Side-chain replacements in a nanobody against a winged helix-turn-helix protein

The surface this nanobody covers on its target, a winged helix-turn-helix domain-containing protein, centres on two loop aromatics, Trp83 and Tyr85. Around them lie the target's Arg77, also in a loop, and its helical residues Lys53, Asn68 and Glu69.Target sequence: MRYSGDWMSLVDDRILEYIHENESGSPKEIMEEGRLQYSRQHVARRCRKLAEKGLLKHLGNAVYMITNEGEAYLEGRLDTQNWVYINNGDGSATSGVEDSKSSSEEQES

Starting nanobody: QLQLVESGGGLVQAGGSMRLSCAASRNTADDSMGWHRQAPGKQRELVAKIISSGILYADSVKGRFTISRDNTKNTVYLQMNSLKVEDTAVYYCAAYDFDENQQYWGQGTQVTVSS

Co-folded model of the target and the binder:
């Protein structure tokens, strides 16, 4: 389960997932190979925002890779609203997974 | 294991300045280091954090607070200027160890801003 800040939306998750699986990516590659339903310009804006927030690292030439923070977010170990890590001693079942079954997208608090 | 010790809190008048320090028990150059705060009855919130791409600040403190790090002393600082009554809170130093996936907190230091 992921803990997305109010500044995030579904496109951000799709971008991070693509880059994590493929080790790197550009807005063009993400749009074309990731089969996303968003314009390249929109994906490019989100990549810049994700890098500004530290979930991506810009490598140059519009290429990005995921950071430790980005991996923690994808794994449900980072709340990007308050920037709080979710401790679980062993990195698995205690990270709030058992307590939050309904939705990973509810970011109202 | 990591221990964090905050210092520098206290009472200050609105418009004043204060600097908080956080001493770490080991080298933290590879850790995510920063400050959170919690006012009575409120959720703990981000104040400032050193991340791989630079520094994150909460919108409410941008332009007034500055985080810095001295790696030779394993110490992180928070310079707070133009303090407001709403900055009154317990301020916690925070570190995240990416190798162990473990969040550490200090004991907290009280900052009280009087009008």
């Amino acid at each position: 389960m992921r803990y997305s800040g109010d500044w995030m939306s579904l496109v951000d998750d799709r971008i991070l997932e693509y880059i994590h699986e493929n080790e790197s990516g550009s807005p063009k590659e993400i749009m074309e190979e990731g089969r996303l339903q968003y314009s390249r310009q929109h994906v490019a804006r989100r990549c810049r925002k994700l890098a500004e927030k530290g979930l991506l690292k810009h490598l140059g030439n519009a290429v990005y890779m995921i950071t430790n923070e980005g991996e923690a977010y994808l794994e449900g170990r980072l709340d990007t609203q308050n920037w709080v890590y979710i401790n679980n001693g062993d990195g698995s079942a205690t990270s709030g997974v058992e307590d939050s079954k309904s939705s990973s997208e509810e970011q109202e608090s | 294991q990591l221990q964090l010790v905050e210092s520098g809190g206290g009472l200050v008048q609105a418009g004043g300045s204060m600097r908080l320090s956080c001493a770490a028990s080991r080298n933290t150059a590879d850790d995510s280091m920063g400050w959170h705060r919690q006012a009575p009855g409120k959720q703990r919130e981000l104040v400032a954090k050193i991340i791989s791409s630079g520094i994150l600040y909460a919108d409410s403190v941008k332009g007034r607070f500055t985080i810095s790090r001295d790696n030779t002393k394993n110490t992180v600082y928070l310079q707070m200027n133009s303090l407001k009554v709403e900055d009154t809170a317990v301020y916690y130093c925070a570190a995240y160890d990416f190798d162990e996936n473990q969040q550490y907190w200090g004991q907290g230091t009280q900052v009280t801003v009087s009008s």

All structures and binding effects here are computed, not measured. Numbering is sequential along each chain and follows no antibody scheme. Each mutant is built on, and compared with, the parent sequence, meaning the best design so far. Below, residues are the nanobody's unless assigned to the target.

1. Upon S53R+Q103I, the complex is predicted to form far less readily. Ser53 in CDR2 and Gln103 in CDR3 originally hydrogen-bond to the backbone of target Ala51 and Tyr85, respectively. The mutant cannot be placed reliably, and neither replacement can be blamed alone.

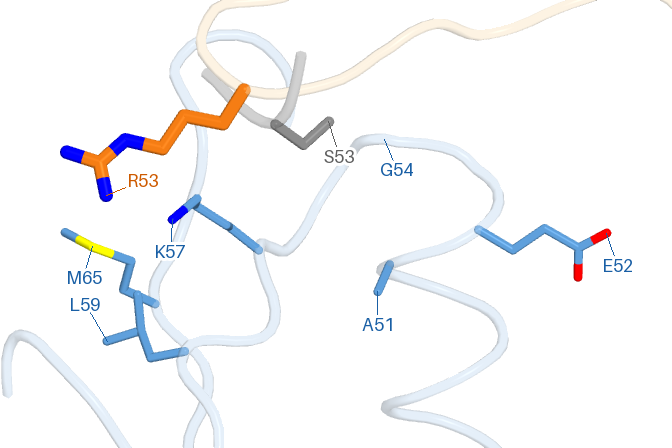
S53R near target Ala51 and Lys57, with the old side chain gray, the new one orange and target residues blue. Each close-up shows one of several predicted models, with close polar atoms joined by dashes; the text goes by what most predictions agree on, which may be fewer bonds.

2. Relative to the parent sequence, S32F+N101D greatly weakens the modelled association. Ser32 in CDR1 only grazes target Tyr85, while Asn101 in CDR3 hydrogen-bonds to target Arg77. Aspartate might seem to suit that arginine, but the pair yields no dependable arrangement.

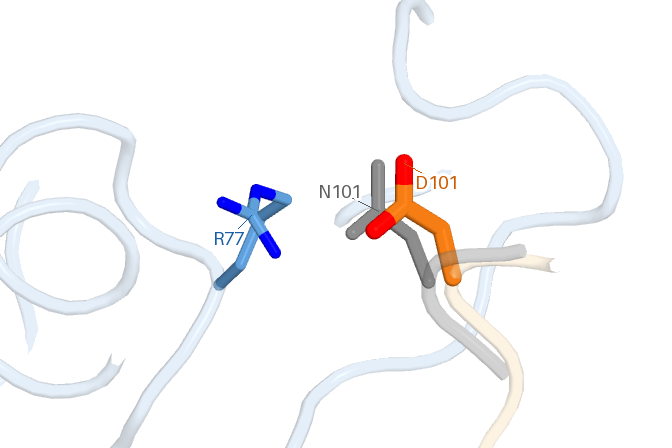
N101D beside target Arg77, overlaid on the earlier pose.

3. According to the structural model, I51L greatly increases binding. This CDR2 residue moves from target Trp83 to Glu69 as the nanobody resettles. Ser32 gains a hydrogen bond to target Tyr85, Ser53 meets target Lys57 and Trp105 meets target Val84, although His36 loses its bond to target Asn82. Moving the side-chain branch outward probably allows better seating. I51L is carried forward.

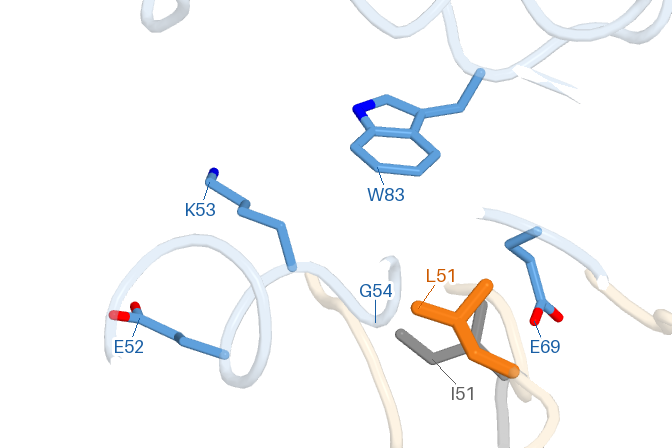
I51L with target Glu69 and Trp83.

4. S52D leaves the nanobody a much weaker predicted binder. Ser52 in CDR2 hydrogen-bonds to target Glu69 through both backbone and side chain. Aspartate loses both bonds and merely brushes target Asn68, plausibly because a carboxylate cannot replace a hydroxyl donor.

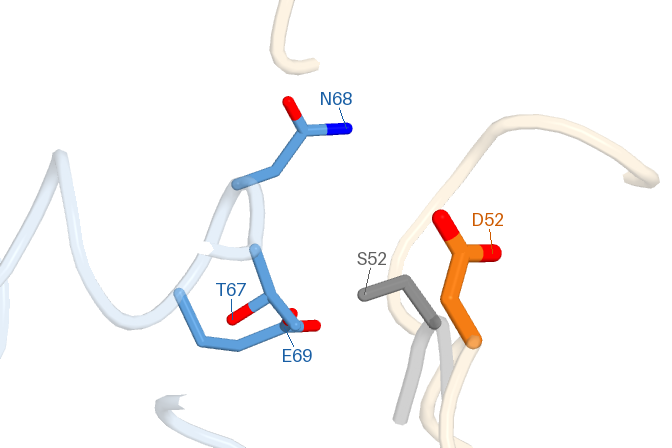
S52D with target Asn68 and Glu69.

5. With S52R in place, the target is expected to be engaged far worse than by the parent sequence. Arginine gives up the bonds to target Glu69 and finds no lasting partner. Since both charges fail, serine's small size and hydroxyl are probably what count.

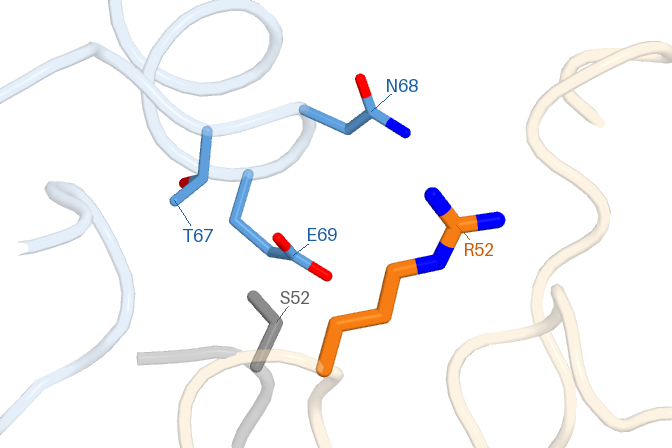
S52R with target Thr67, Asn68 and Glu69.

6. For L56V+Y96L, the prediction is a large loss of affinity. In the parent, Leu56 in CDR2 rests on target Trp83, and Tyr96 in CDR3 lies against target Tyr85 while hydrogen-bonding to target Arg77. Shorter side chains may not reach, but there is no trustworthy pose to check.

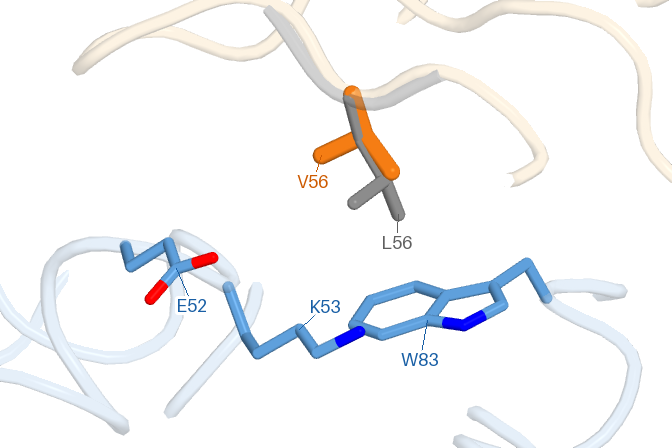
L56V near target Lys53 and Trp83, overlaid on the earlier pose.

7. Upon S52E+F98L, the modelled complex forms far less readily. Glu52 hydrogen-bonds to target Asn68 but brings its negative charge close to target Glu69. Phe98 in CDR3 covers target Asn68, Glu69 and Tyr85, whereas leucine scarcely reaches the first. A new salt bridge from Lys62 to target Glu52 does not compensate.

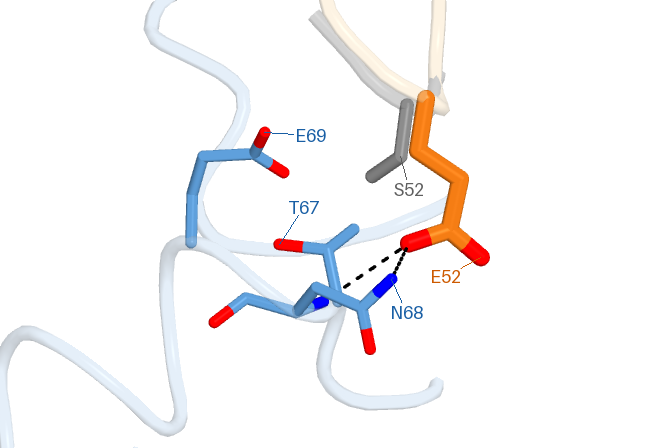
S52E with target Thr67, Asn68 and Glu69.

8. Relative to the parent sequence, Y96R sharply weakens the predicted association. No pose is convincing, but replacing the hydrogen-bond partner of target Arg77 with another positive charge is a likely cause.

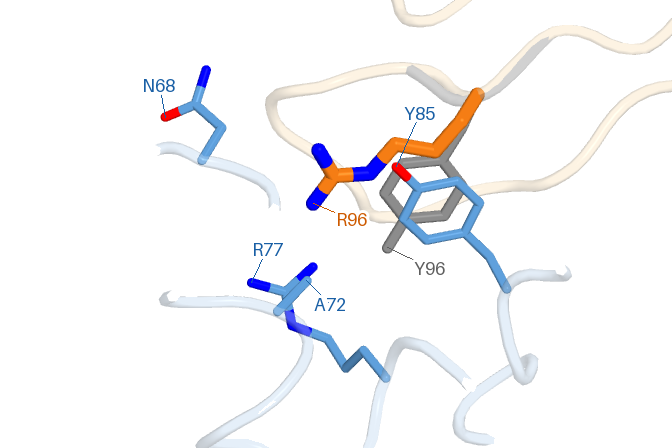
Y96R near target Arg77 and Tyr85, overlaid on the earlier pose.

9. According to the model, S53A+N101Y increases binding. Ala53 stays against target Lys57 and Tyr101 against target Arg77, although the old hydrogen bonds, to the target's Leu56 backbone and Arg77, disappear as the pose shifts. An aromatic ring can lie favorably along arginine, but the two contributions cannot be separated. Both replacements join the parent sequence.

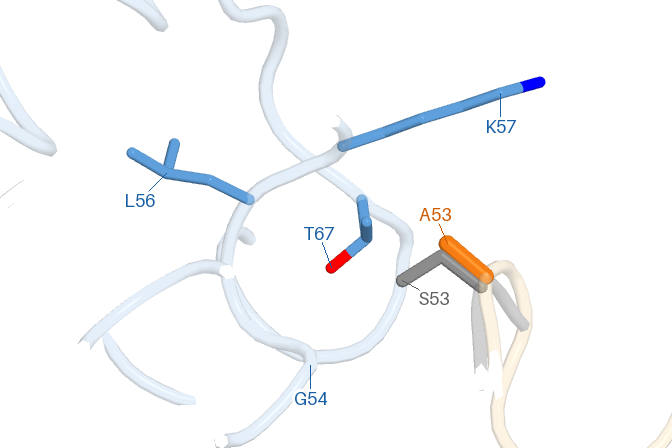
S53A with target Leu56 and Lys57.

10. S52Y+F98S makes a far weaker binder in the prediction. Tyr52 abandons target Glu69 for target Lys57, and Ser98 retains only a glancing contact with target Asn68. Two holds on the same helix go together, and Lys49 also leaves target Trp83.

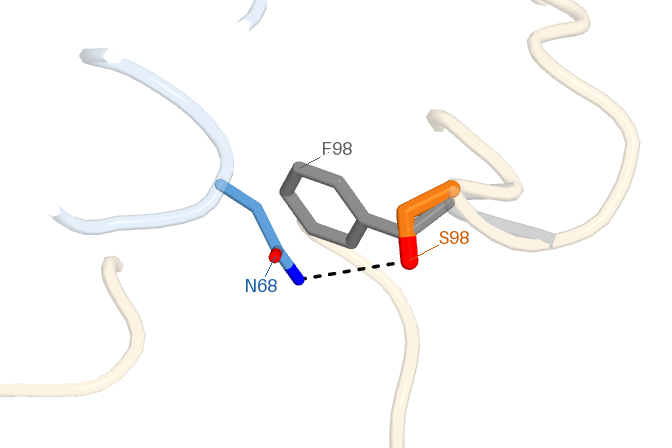
F98S beside target Asn68, with the old binder overlaid on the new pose.

11. With Y101N+Q103E in place, predicted engagement is about as good as before, and the parent is retained. Asn101 recovers its hydrogen bond to target Arg77. Glu103, similar in shape to glutamine, keeps both the packing and the backbone bond at target Tyr85.

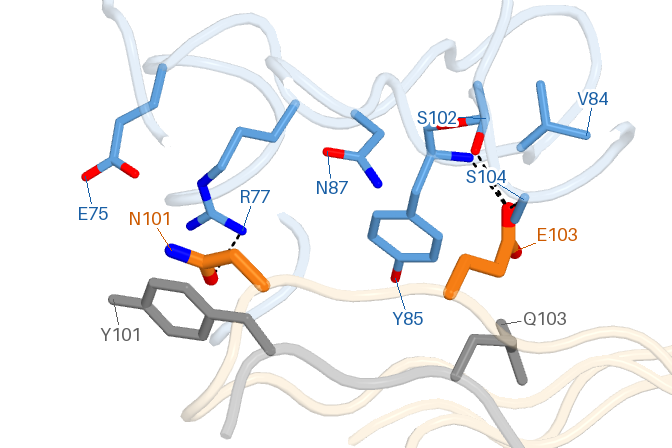
Y101N+Q103E with target Arg77, Tyr85 and Asn87.

12. For A53V, computed affinity is essentially unchanged. Valine leans on target Lys57 as alanine does, so the extra bulk seems tolerated without adding anything. Alanine stays.

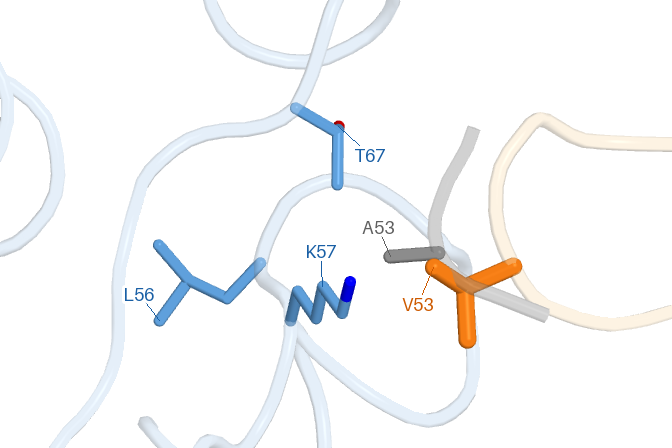
A53V with target Leu56, Lys57 and Thr67.

13. Upon S52D+Q103L, the complex is expected to form much less readily. Asp52 keeps the backbone bond to target Glu69 but trades the side-chain bond for a close like charge. Leu103 still touches target Tyr85 but cannot hydrogen-bond through its side chain. Framework contacts with target Trp83 and Val84 are also lost.

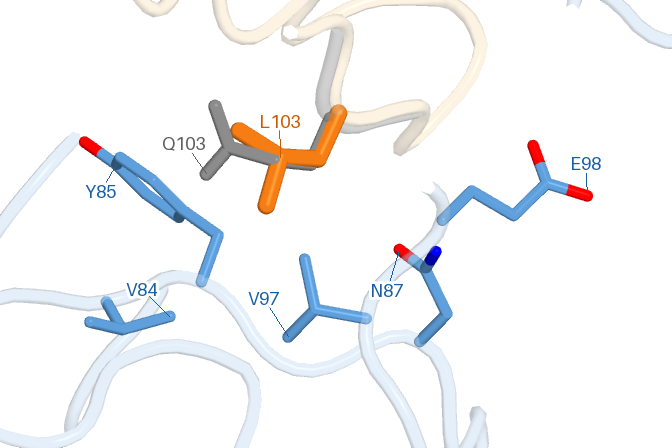
Q103L with target Val84, Tyr85 and Asn87.

14. Compared with the parent sequence, I50M+Y96R greatly weakens the computed association. Position 50 in CDR2 makes no persistent contact either way. Arg96 remains on target Tyr85 but sits close to target Arg77, supporting the repulsion suspected in mutant 8.

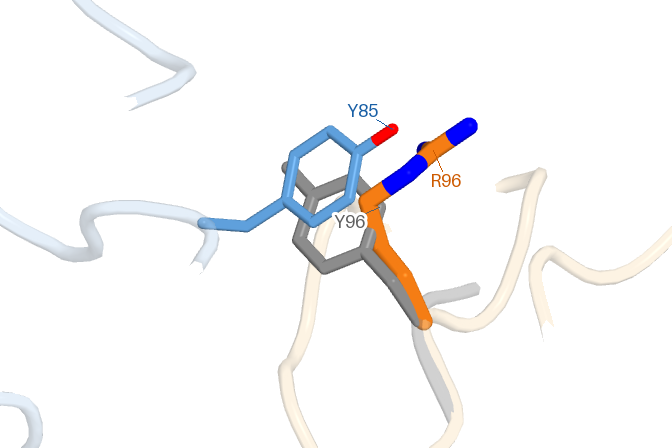
Y96R beside target Tyr85.

15. In the structural model, Y96L+Q103G decreases binding severely. Leu96 keeps contact with target Tyr85 but loses the bond to target Arg77. Gly103 has no side chain to hold that tyrosine's ring or backbone, so both positions surrender polar contacts.

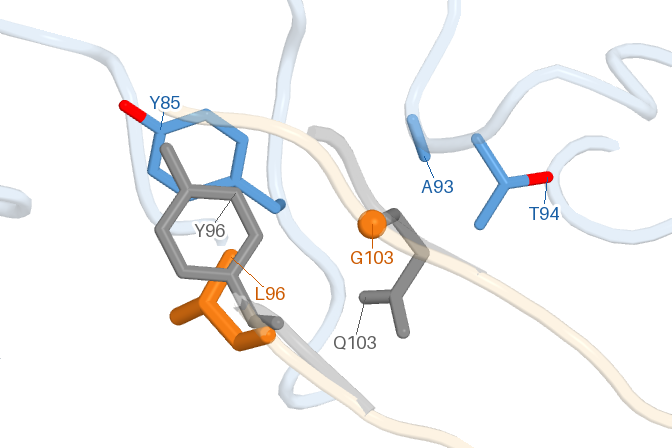
Y96L+Q103G with target Tyr85 and Ala93.

16. S32I+F98W leaves a much weaker predicted binder. Ile32 touches target Tyr85 without serine's hydrogen bond, while Trp98 keeps phenylalanine's contacts and adds target Ala72. The missing hydroxyl or the added bulk may be responsible; touching more residues does not ensure a better fit.

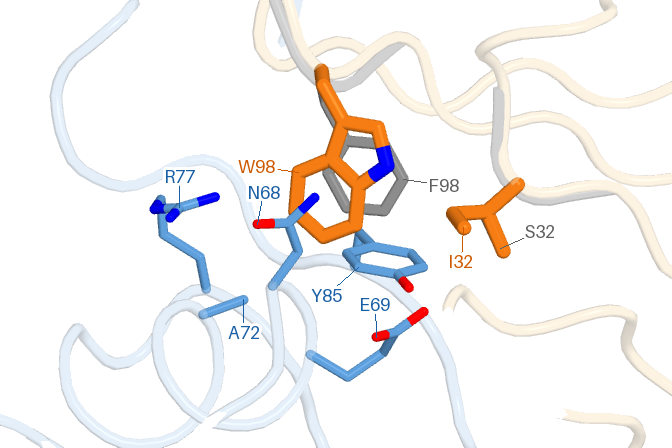
S32I+F98W with target Asn68, Glu69, Ala72 and Tyr85.

17. With Y96Q in place, modelled engagement is worse than with the parent sequence. Glutamine contacts target Tyr85 but misses the bond to target Arg77. Tyr101 picks up target Ala72, Glu75 and Tyr85, which may soften the loss.

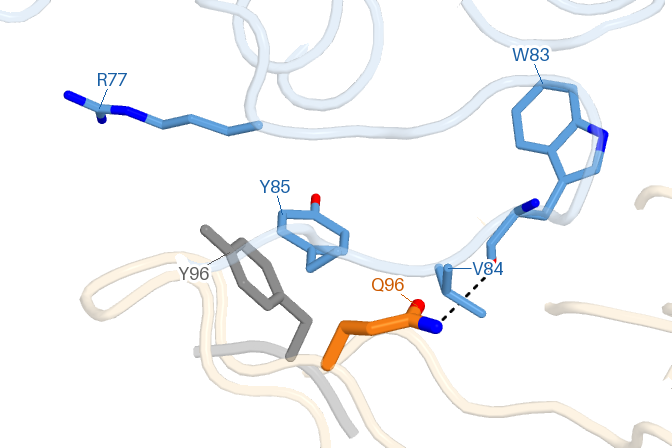
Y96Q with target Arg77 and Tyr85.

18. For L51H+Y96L, a large drop in affinity is predicted. The pair removes the leucine lying against target Glu69 and the hydroxyl bonded to target Arg77. The mutant's placement is too uncertain to describe new contacts.

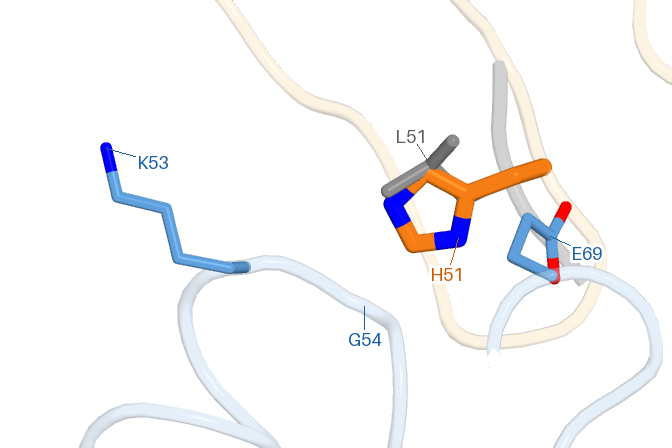
L51H near target Lys53 and Glu69, overlaid on the earlier pose.

19. Upon M33I+D97S, the complex is predicted to form more readily. Neither position, in CDR1 and CDR3 respectively, contacts the target consistently before or after, so the effect is presumably indirect. Lys49 gains a hydrogen bond to the backbone of target Trp83, and Leu51 now also rests against that residue. Both replacements are kept.

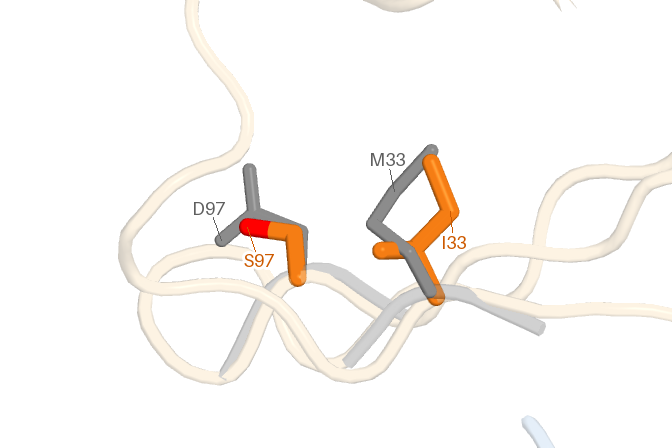
M33I+D97S, with no target residue near enough to draw.

The best design is mutant 19, which carries M33I+I51L+S53A+D97S+N101Y. It is predicted to bind far better than the starting nanobody, with a confidently modelled interface.

Final sequence: QLQLVESGGGLVQAGGSMRLSCAASRNTADDSIGWHRQAPGKQRELVAKILSAGILYADSVKGRFTISRDNTKNTVYLQMNSLKVEDTAVYYCAAYSFDEYQQYWGQGTQVTVSS

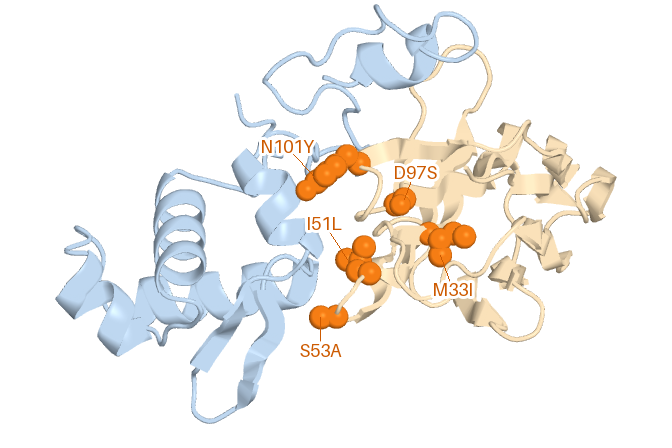
The final complex, target pale blue and nanobody pale orange, with side chains that differ from the start as orange spheres.

The predictions favor a binder that surrounds the target's two loop aromatics. Target Trp83 takes aliphatic packing from Leu46, Lys49, Leu51 and Leu56, with His36 and Lys49 bonding to its backbone and Trp105 covering neighbouring target Val84. Target Tyr85 is held by Ser32, Tyr96, Phe98 and Gln103. Single replacements argue most clearly for leucine over isoleucine at 51, a small hydroxyl at 52 for target Glu69, and tyrosine at 96 to reach target Arg77.

Positions 53 and 101 appear more permissive, accepting alanine or valine and tyrosine or asparagine, respectively. Glutamate can serve at 103 alongside Asn101, and Ile33 with Ser97 is favored as a pair. The models disfavor either charge at 52 and positive charge at 96. On the weaker evidence of paired replacements, they also disfavor bulk at 32, resizing Phe98 and removing the polar group at 103.